Engineer: The target is a YdeI/OmpD-associated family protein from Hymenobacter: MESPPFSFRAALVSEGIGDMRIQVVPVPPPVVRALGGQPNQRVLATLNGHPLRRGLLPRADGSRYLLLGQLVCRRLGFRVGDALLVTLAPDPHPDQVDLSDELTEGLDAWPEAAAAFARLTPGRQRGIAYRIDSAKRPETRLQRAMHELEQLARMG

The starting minibinder is: MLEEMFELFLKVALFLMYPLDINYEDEISEVVNGYNNGADEKDLIELIKSYLKQMLEDLKEAIEESKDGSMDPDVVKMMKKLAKEVEEELKKVQ

This is the structural model for those sequences.
Amino acid sequence: MESPPFSFRAALVSEGIGDMRIQVVPVPPPVVRALGGQPNQRVLATLNGHPLRRGLLPRADGSRYLLLGQLVCRRLGFRVGDALLVTLAPDPHPDQVDLSDELTEGLDAWPEAAAAFARLTPGRQRGIAYRIDSAKRPETRLQRAMHELEQLARMG
Amino acid sequence: MLEEMFELFLKVALFLMYPLDINYEDEISEVVNGYNNGADEKDLIELIKSYLKQMLEDLKEAIEESKDGSMDPDVVKMMKKLAKEVEEELKKVQ
């Protein structure tokens, strides 16, 4: 079995989910198996040399794919049908969550919120951090952080 | 009932991830793997219900933020449609 990273070419594909469409990169089953085939496999990816960290998402049929966000596709100029050179390697720290500054400071100051946050899955933790960081303005990031901390404290 | 909740969950989660860049990767993996591996139906229904409630809050926040007019109108329309669908589904399974 070859050592990572694994390389393959794949098209960016439009896929329907009910009445909407998403854009995904299918991952060949042999590559999925070579990565370890874990239920919650996370990977370090490059797409045409551009680095990304992603989970290998499962489909109902058992296959795996990478979901690209619309912002990522726009920023990198990817369109449906583009043939992409993909490399994948296992993420060495799949449970590591990079917290925003605003979130870190708030959790340090608010024990009930911190306890609730610690009980969340890594993916939910990433989602909270991402919502805060995606705001361009510092005041919006602070508002989102406060909102998230308040929601967390109510869960506690 | 499970099939309808599963389909709605997947649709909303992927929508939140794709145009809105809100991370639901672990939740999708948990639910889809459970569905594929025959997890207890009652447990899976409760898990999906919990995530639908959370996703509804994300949709509501995104809808409020869209009022500044900077977001694609088609995305705003879909957010409102999905929020309504989630609200209706949650009423059915109370």
């Amino acid at each position: 079995m070859e050592s990572p990273p694994f390389s393959f070419r794949a098209a960016l594909v439009s896929e329907g989910i009910g009445d909407m469409r998403i854009q995904v990169v299918p991952v060949p089953p042999p590559v999925v198996r070579a990565l370890g085939g874990q239920p919650n496999q996370r990977v370090l990816a490059t797409l045409n040399g551009h680095p990304l960290r992603r989970g290998l998402l499962p489909r109902a049929d058992g296959s795996r794919y990478l979901l690209l966000g619309q912002l990522v596709c726009r920023r990198l100029g990817f369109r449906v049908g583009d043939a992409l050179l993909v490399t994948l390697a296992p993420d060495p720290h799949p449970d590591q969550v990079d917290l925003s500054d605003e979130l870190t400071e708030g959790l340090d100051a608010w024990p009930e919120a911190a306890a609730a946050f610690a009980r969340l899955t890594p993916g939910r933790q990433r989602g909270i951090a991402y919502r805060i960081d995606s705001a361009k303005r510092p005041e919006t990031r602070l508002q989102r952080a406060m909102h998230e901390l308040e929601q967390l404290a109510r869960m506690g | 009932m499970l099939e309808e909740m599963f389909e709605l969950f997947l649709k909303v989660a992927l929508f939140l991830m794709y145009p809105l860049d809100i991370n639901y990767e672990d939740e999708i993996s948990e639910v889809v793997n459970g569905y594929n591996n025959g997890a207890d139906e009652k447990d899976l229904i409760e898990l999906i219900k919990s995530y639908l409630k959370q996703m509804l809050e994300d949709l509501k926040e995104a809808i409020e933020e869209s009022k500044d007019g900077s977001m694609d109108p088609d995305v705003v329309k879909m957010m409102k449609k999905l929020a309504k669908e989630v609200e209706e589904e949650l009423k059915k399974v109370q």

Analyst: All structures and binding effects here are predictions from modelled interfaces, not measurements.

Engineer: I only have budget for designs that improve binding. Does D21→G in the binder qualify?

Analyst: It doesn't; predicted binding goes down, so the starting design stays as the reference. D21, in the loop after helix 1, rests against target Y130, which glycine only grazes. Binder Y18 also loses its contacts with target I22 and Q23, so the cost may extend beyond the loop.

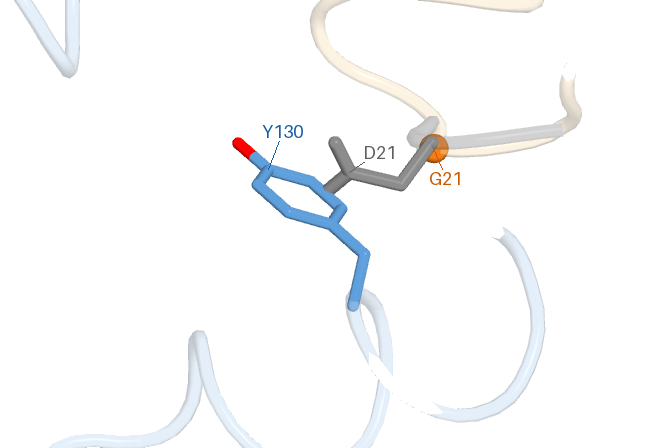
D21→G beside target Y130, with the old binder overlaid on the new pose; old side chains are gray, new ones orange and target residues blue. Dashes in these pictures mark polar contacts in a single prediction; a bond that most other predictions lack is treated as absent in the text.

Engineer: If M17→T, D21→G and Y51→D were made together, would binding suffer?

Analyst: Yes, predicted binding would suffer badly. D51 in helix 3 gains a salt bridge to target R124, but shortening M17 in helix 1 gives up target L67. Glycine again only grazes target Y130, and binder Y18 loses the same contacts. Those losses may outweigh the new charge pair.

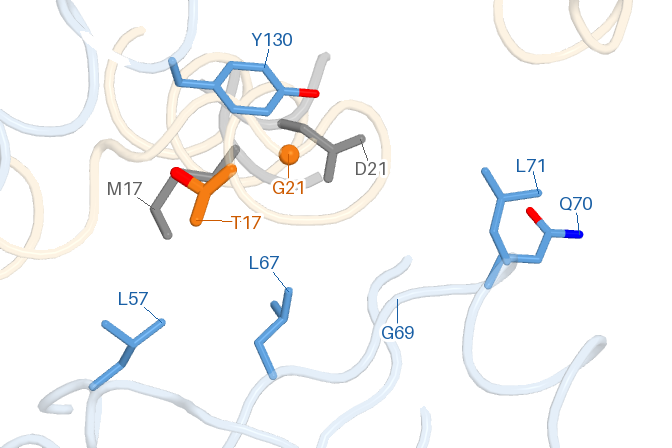
D21→G and M17→T near target L67 and Y130.

Engineer: What is your verdict on P19→F: a help, a hindrance or neither?

Analyst: A predicted help, and this becomes the reference. The proline in helix 1 hardly reaches target Q70, whereas phenylalanine lies against target M20, I22 and Q70. Binder L14 also picks up target L67, and binder F15 shifts from target M20 to I17. The ring probably covers this largely hydrophobic patch more fully.

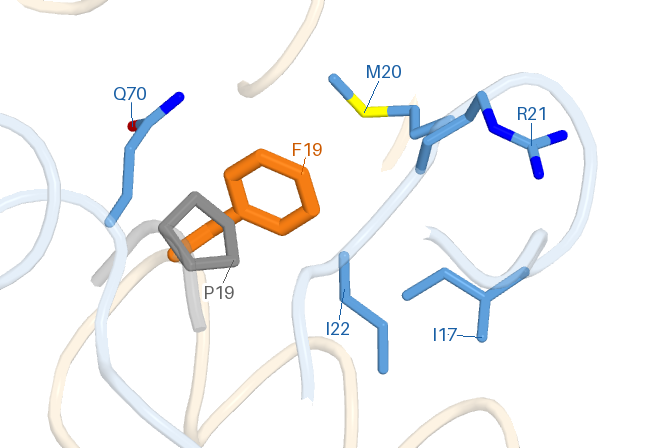
P19→F among target M20, I22 and Q70.

Engineer: Does K11→E reduce the binder's affinity?

Analyst: No, predicted affinity stays about the same, and the reference keeps K11. Both side chains touch target I17 from helix 1, suggesting that this contact depends on their carbon atoms more than their charge.

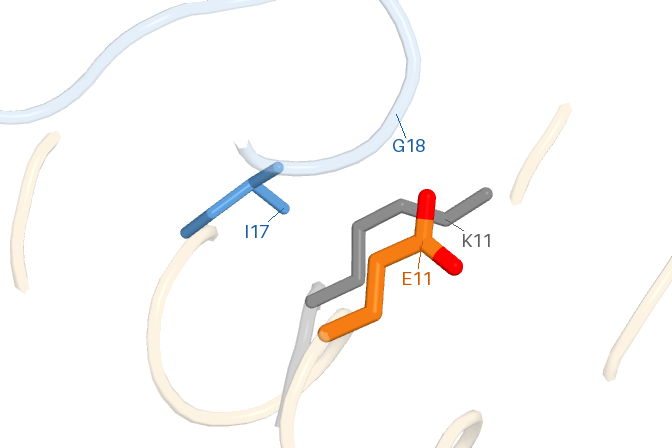
K11→E beside target I17 and G18.

Engineer: Does a design with I22→W, E30→Y and D74→F earn a place in my budget?

Analyst: It doesn't; computed binding is flat. Binder loop residue 22 meets target R131 either way. Y30 in helix 2 and F74 in helix 4 turn glancing contacts with target N40 and M20 into fuller ones. However, binder L14 loses target L67 and binder F19 loses target I22, so the added bulk may just trade one contact for another.

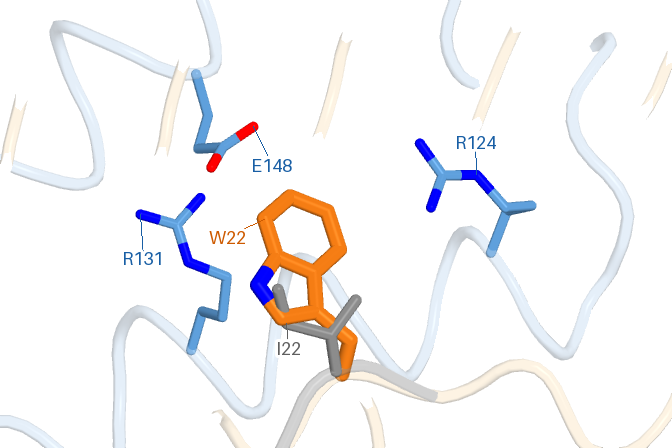
I22→W near target R124, R131 and E148.

Engineer: Would binding suffer with L14→V, E25→I and M78→A?

Analyst: Yes, the predicted loss is large. E25 in helix 2 makes a salt bridge to target R42 and a hydrogen bond to the backbone of target G55, and isoleucine's side chain can make neither. V14 in helix 1 trades target I22 for I17, while A78 in helix 4 loses target D19. I suspect the glutamate, though this design doesn't isolate it.

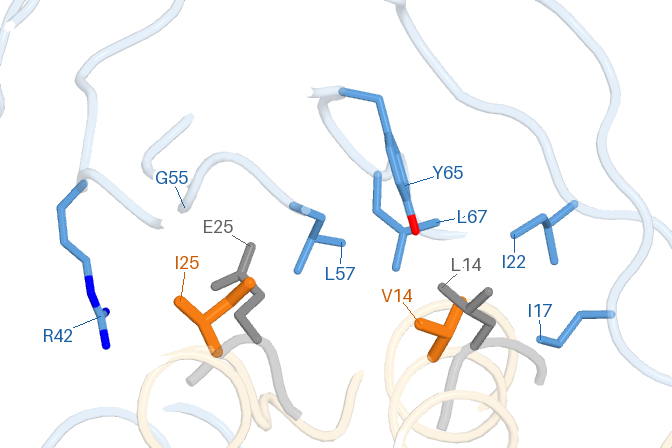
E25→I and L14→V with target I17, R42, G55 and L67.

Engineer: Are N33→S, Q54→Y and E61→Q together a help, a hindrance or neither?

Analyst: Neither, really, in the predictions. N33 in helix 2 gives up a hydrogen bond to the backbone of target P39, and Q54 and E61 in helix 3 give up theirs to target R124 and H147. Binder S29 takes over the bond to P39, which may partly compensate. The reference stands.

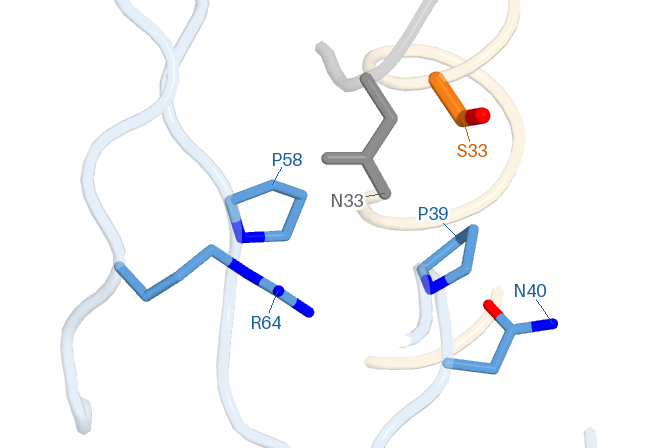
N33→S beside target P39 and N40.

Engineer: Does E25→M alone reduce affinity?

Analyst: Yes, it sharply reduces predicted affinity. Methionine still lies against target G55 and L57, but the salt bridge to target R42 and the hydrogen bond to G55 disappear, along with some helix 1 packing. Both hydrophobic replacements tried here accompany large losses, which suggests the site needs the carboxylate. E25 stays.

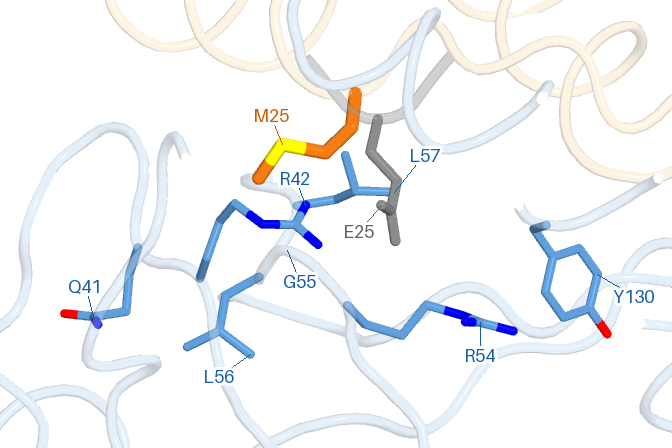
E25→M among target R42, G55 and L57.

Engineer: Does combining L14→Y, Y18→T and M78→L qualify for the budget?

Analyst: It doesn't; modelled binding falls steeply. Y18 in helix 1 spans target I22, Q23 and L68 through Q70, hydrogen bonding to Q23 and, backbone to backbone, Q70. Threonine merely brushes target I22. Binder Y14 adds a hydrogen bond to target Y65, and binder L78 loses target D19. Removing the Y18 ring is the likeliest cause, though it isn't tested alone.

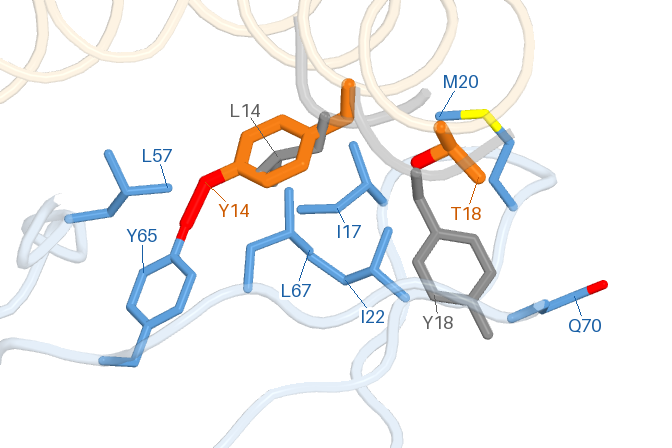
Y18→T and L14→Y with target I22, Y65, L67 and Q70.

Engineer: If N23→D were made, would binding suffer?

Analyst: No, it is expected to hold steady. This loop residue keeps its contact with target Y130, and its new negative charge pairs with target R126. Binder L14 loses target L67, perhaps offsetting that gain. The reference is unchanged.

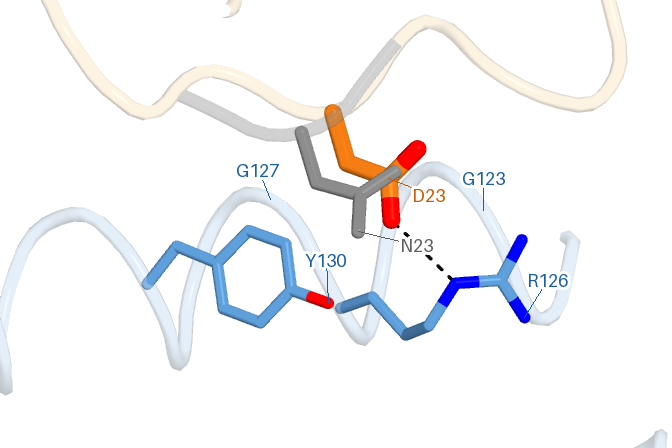
N23→D beside target R126 and Y130.

Engineer: Could you give me your verdict on D74→E?

Analyst: Neither help nor hindrance is predicted, so D74 stays. Both acids only skim target M20 from helix 4, and the extra length finds no new partner.

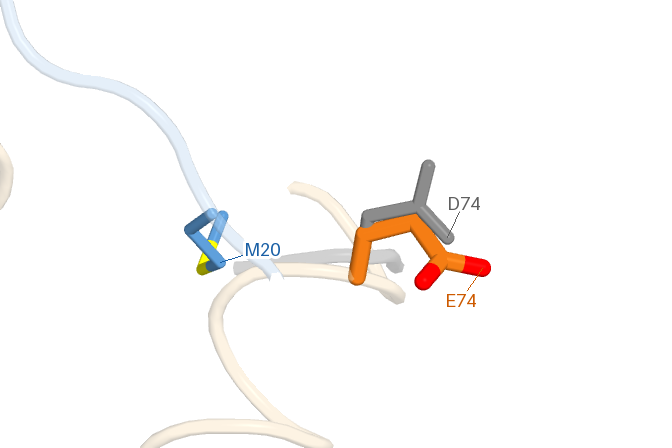
D74→E near target M20.

Engineer: Does F19→Y weaken binding?

Analyst: No, it leaves computed binding about as it is. Tyrosine keeps target M20 and Q70 and adds a hydrogen bond to the backbone of target R21, but loses target I22. Either aromatic ring seems to serve, and the reference retains F19.

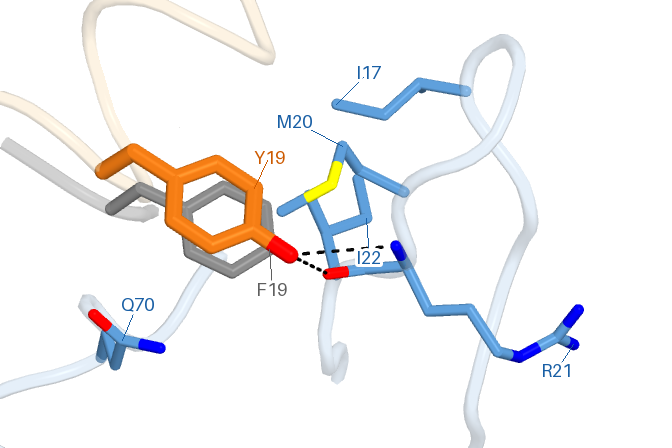
F19→Y among target M20, R21, I22 and Q70.

Engineer: Is L14→N an improvement worth paying for?

Analyst: It isn't; predicted binding is level. Asparagine preserves leucine's contacts with target I22 and L67 and hydrogen bonds to target Y65. The cost of taking a polar amide out of water may cancel that bond's benefit.

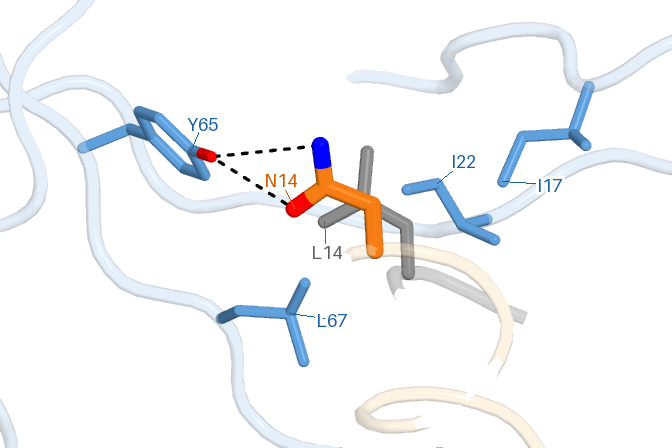
L14→N beside target I22, Y65 and L67.

Engineer: Would binding suffer from N36→L?

Analyst: No, it would hold steady in the model. Leucine still touches target A60 from helix 2 but loses asparagine's hydrogen bond to the backbone of target R59. That bond appears dispensable, though with nothing gained, N36 stays.

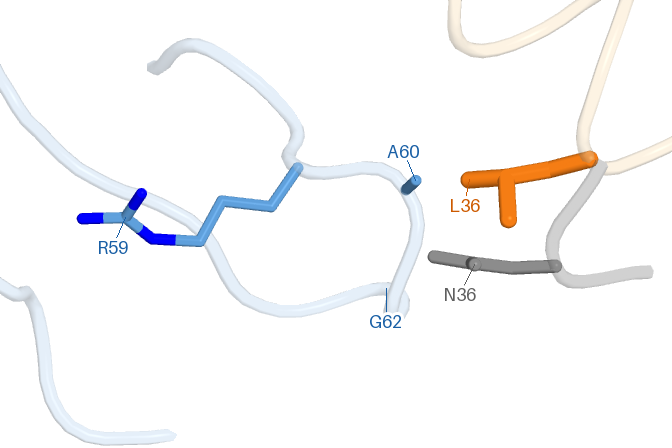
N36→L near target R59 and A60.

Engineer: How do you judge L14→I, D26→H and I28→M: help, hindrance or neither?

Analyst: A predicted hindrance, so none is kept. Binder I14 meets target I17 instead of I22 and L67. In helix 2, H26 loses aspartate's hydrogen bond to the backbone of target G123, while M28 keeps isoleucine's contact with target L57. The shifted packing or the lost acid could be responsible, but their effects can't be separated.

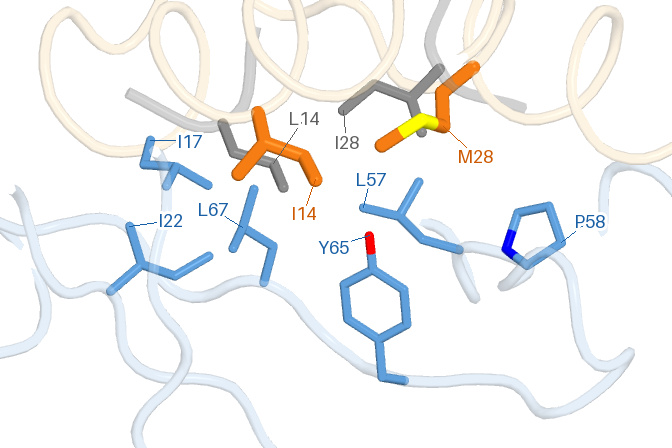
L14→I and I28→M with target I17, I22, L57 and L67.

Engineer: Do Y24→R, E27→M and K81→A reduce affinity?

Analyst: No, predicted affinity is about unchanged, and the reference stands. Loop residue Y24, which only grazes target R124, becomes a like charge beside it, and E27 in helix 2 surrenders its salt bridge to that arginine. Position 81 in helix 4 has no stable contact in either design. The contacts don't explain why this costs so little.

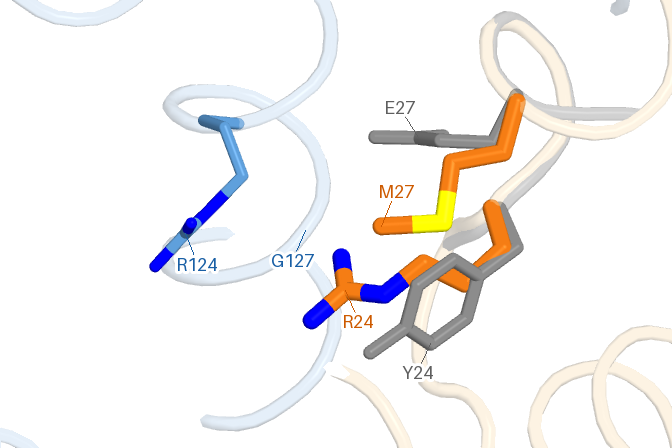
Y24→R and E27→M near target R124 and G127.

Engineer: Do M17→T, D21→G and N23→D together qualify for my budget?

Analyst: They qualify; predicted binding goes up, and this becomes the reference. Binder T17 keeps methionine's contact with target L67. Where binder D21 makes only glancing contacts, the G21 backbone hydrogen bonds to target R131. Binder D23 leaves target Y130 for G123 and a salt bridge with R126.

N23→D alone is neutral in the predictions, and the other two appear in weaker designs that lack F19. Glycine's flexibility may let the loop settle differently in this setting, but no single substitution can take the credit.

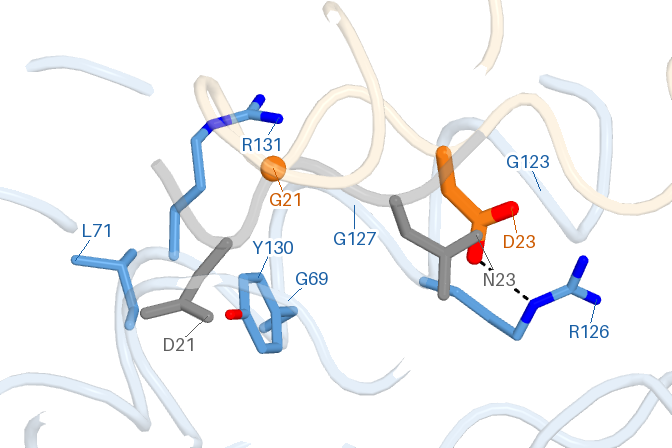
N23→D and D21→G with target G123, R126, Y130 and R131.

Engineer: Which design is best overall?

Analyst: This reference, carrying M17→T, P19→F, D21→G and N23→D. It is predicted to bind far better than the start, with a confidently modelled interface: MLEEMFELFLKVALFLTYFLGIDYEDEISEVVNGYNNGADEKDLIELIKSYLKQMLEDLKEAIEESKDGSMDPDVVKMMKKLAKEVEEELKKVQ

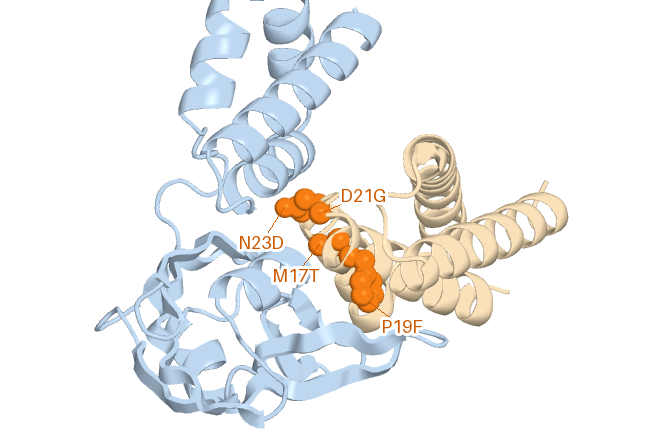
The final complex, with the target pale blue, the binder pale orange and side chains that differ from the start as orange spheres.

Engineer: What does this target want from a binder?

Analyst: The predictions favor aromatic side chains on helix 1: tyrosine at 18 against target I22, Q23 and Q70, and phenylalanine or tyrosine at 19 against target M20 and Q70. On helix 2 they favor glutamate at 25, linking target R42 and the G55 backbone. With F19 present, they also favor binder T17, G21 and D23 as a set, with the loop engaging target R126 and R131.

They argue against hydrophobic replacements for binder E25, against G21 alone in the starting design and, less certainly, against shrinking Y18. Extra bulk or an added hydrogen bond elsewhere brings no predicted gain in these designs, so a new contact has to be weighed against those it displaces.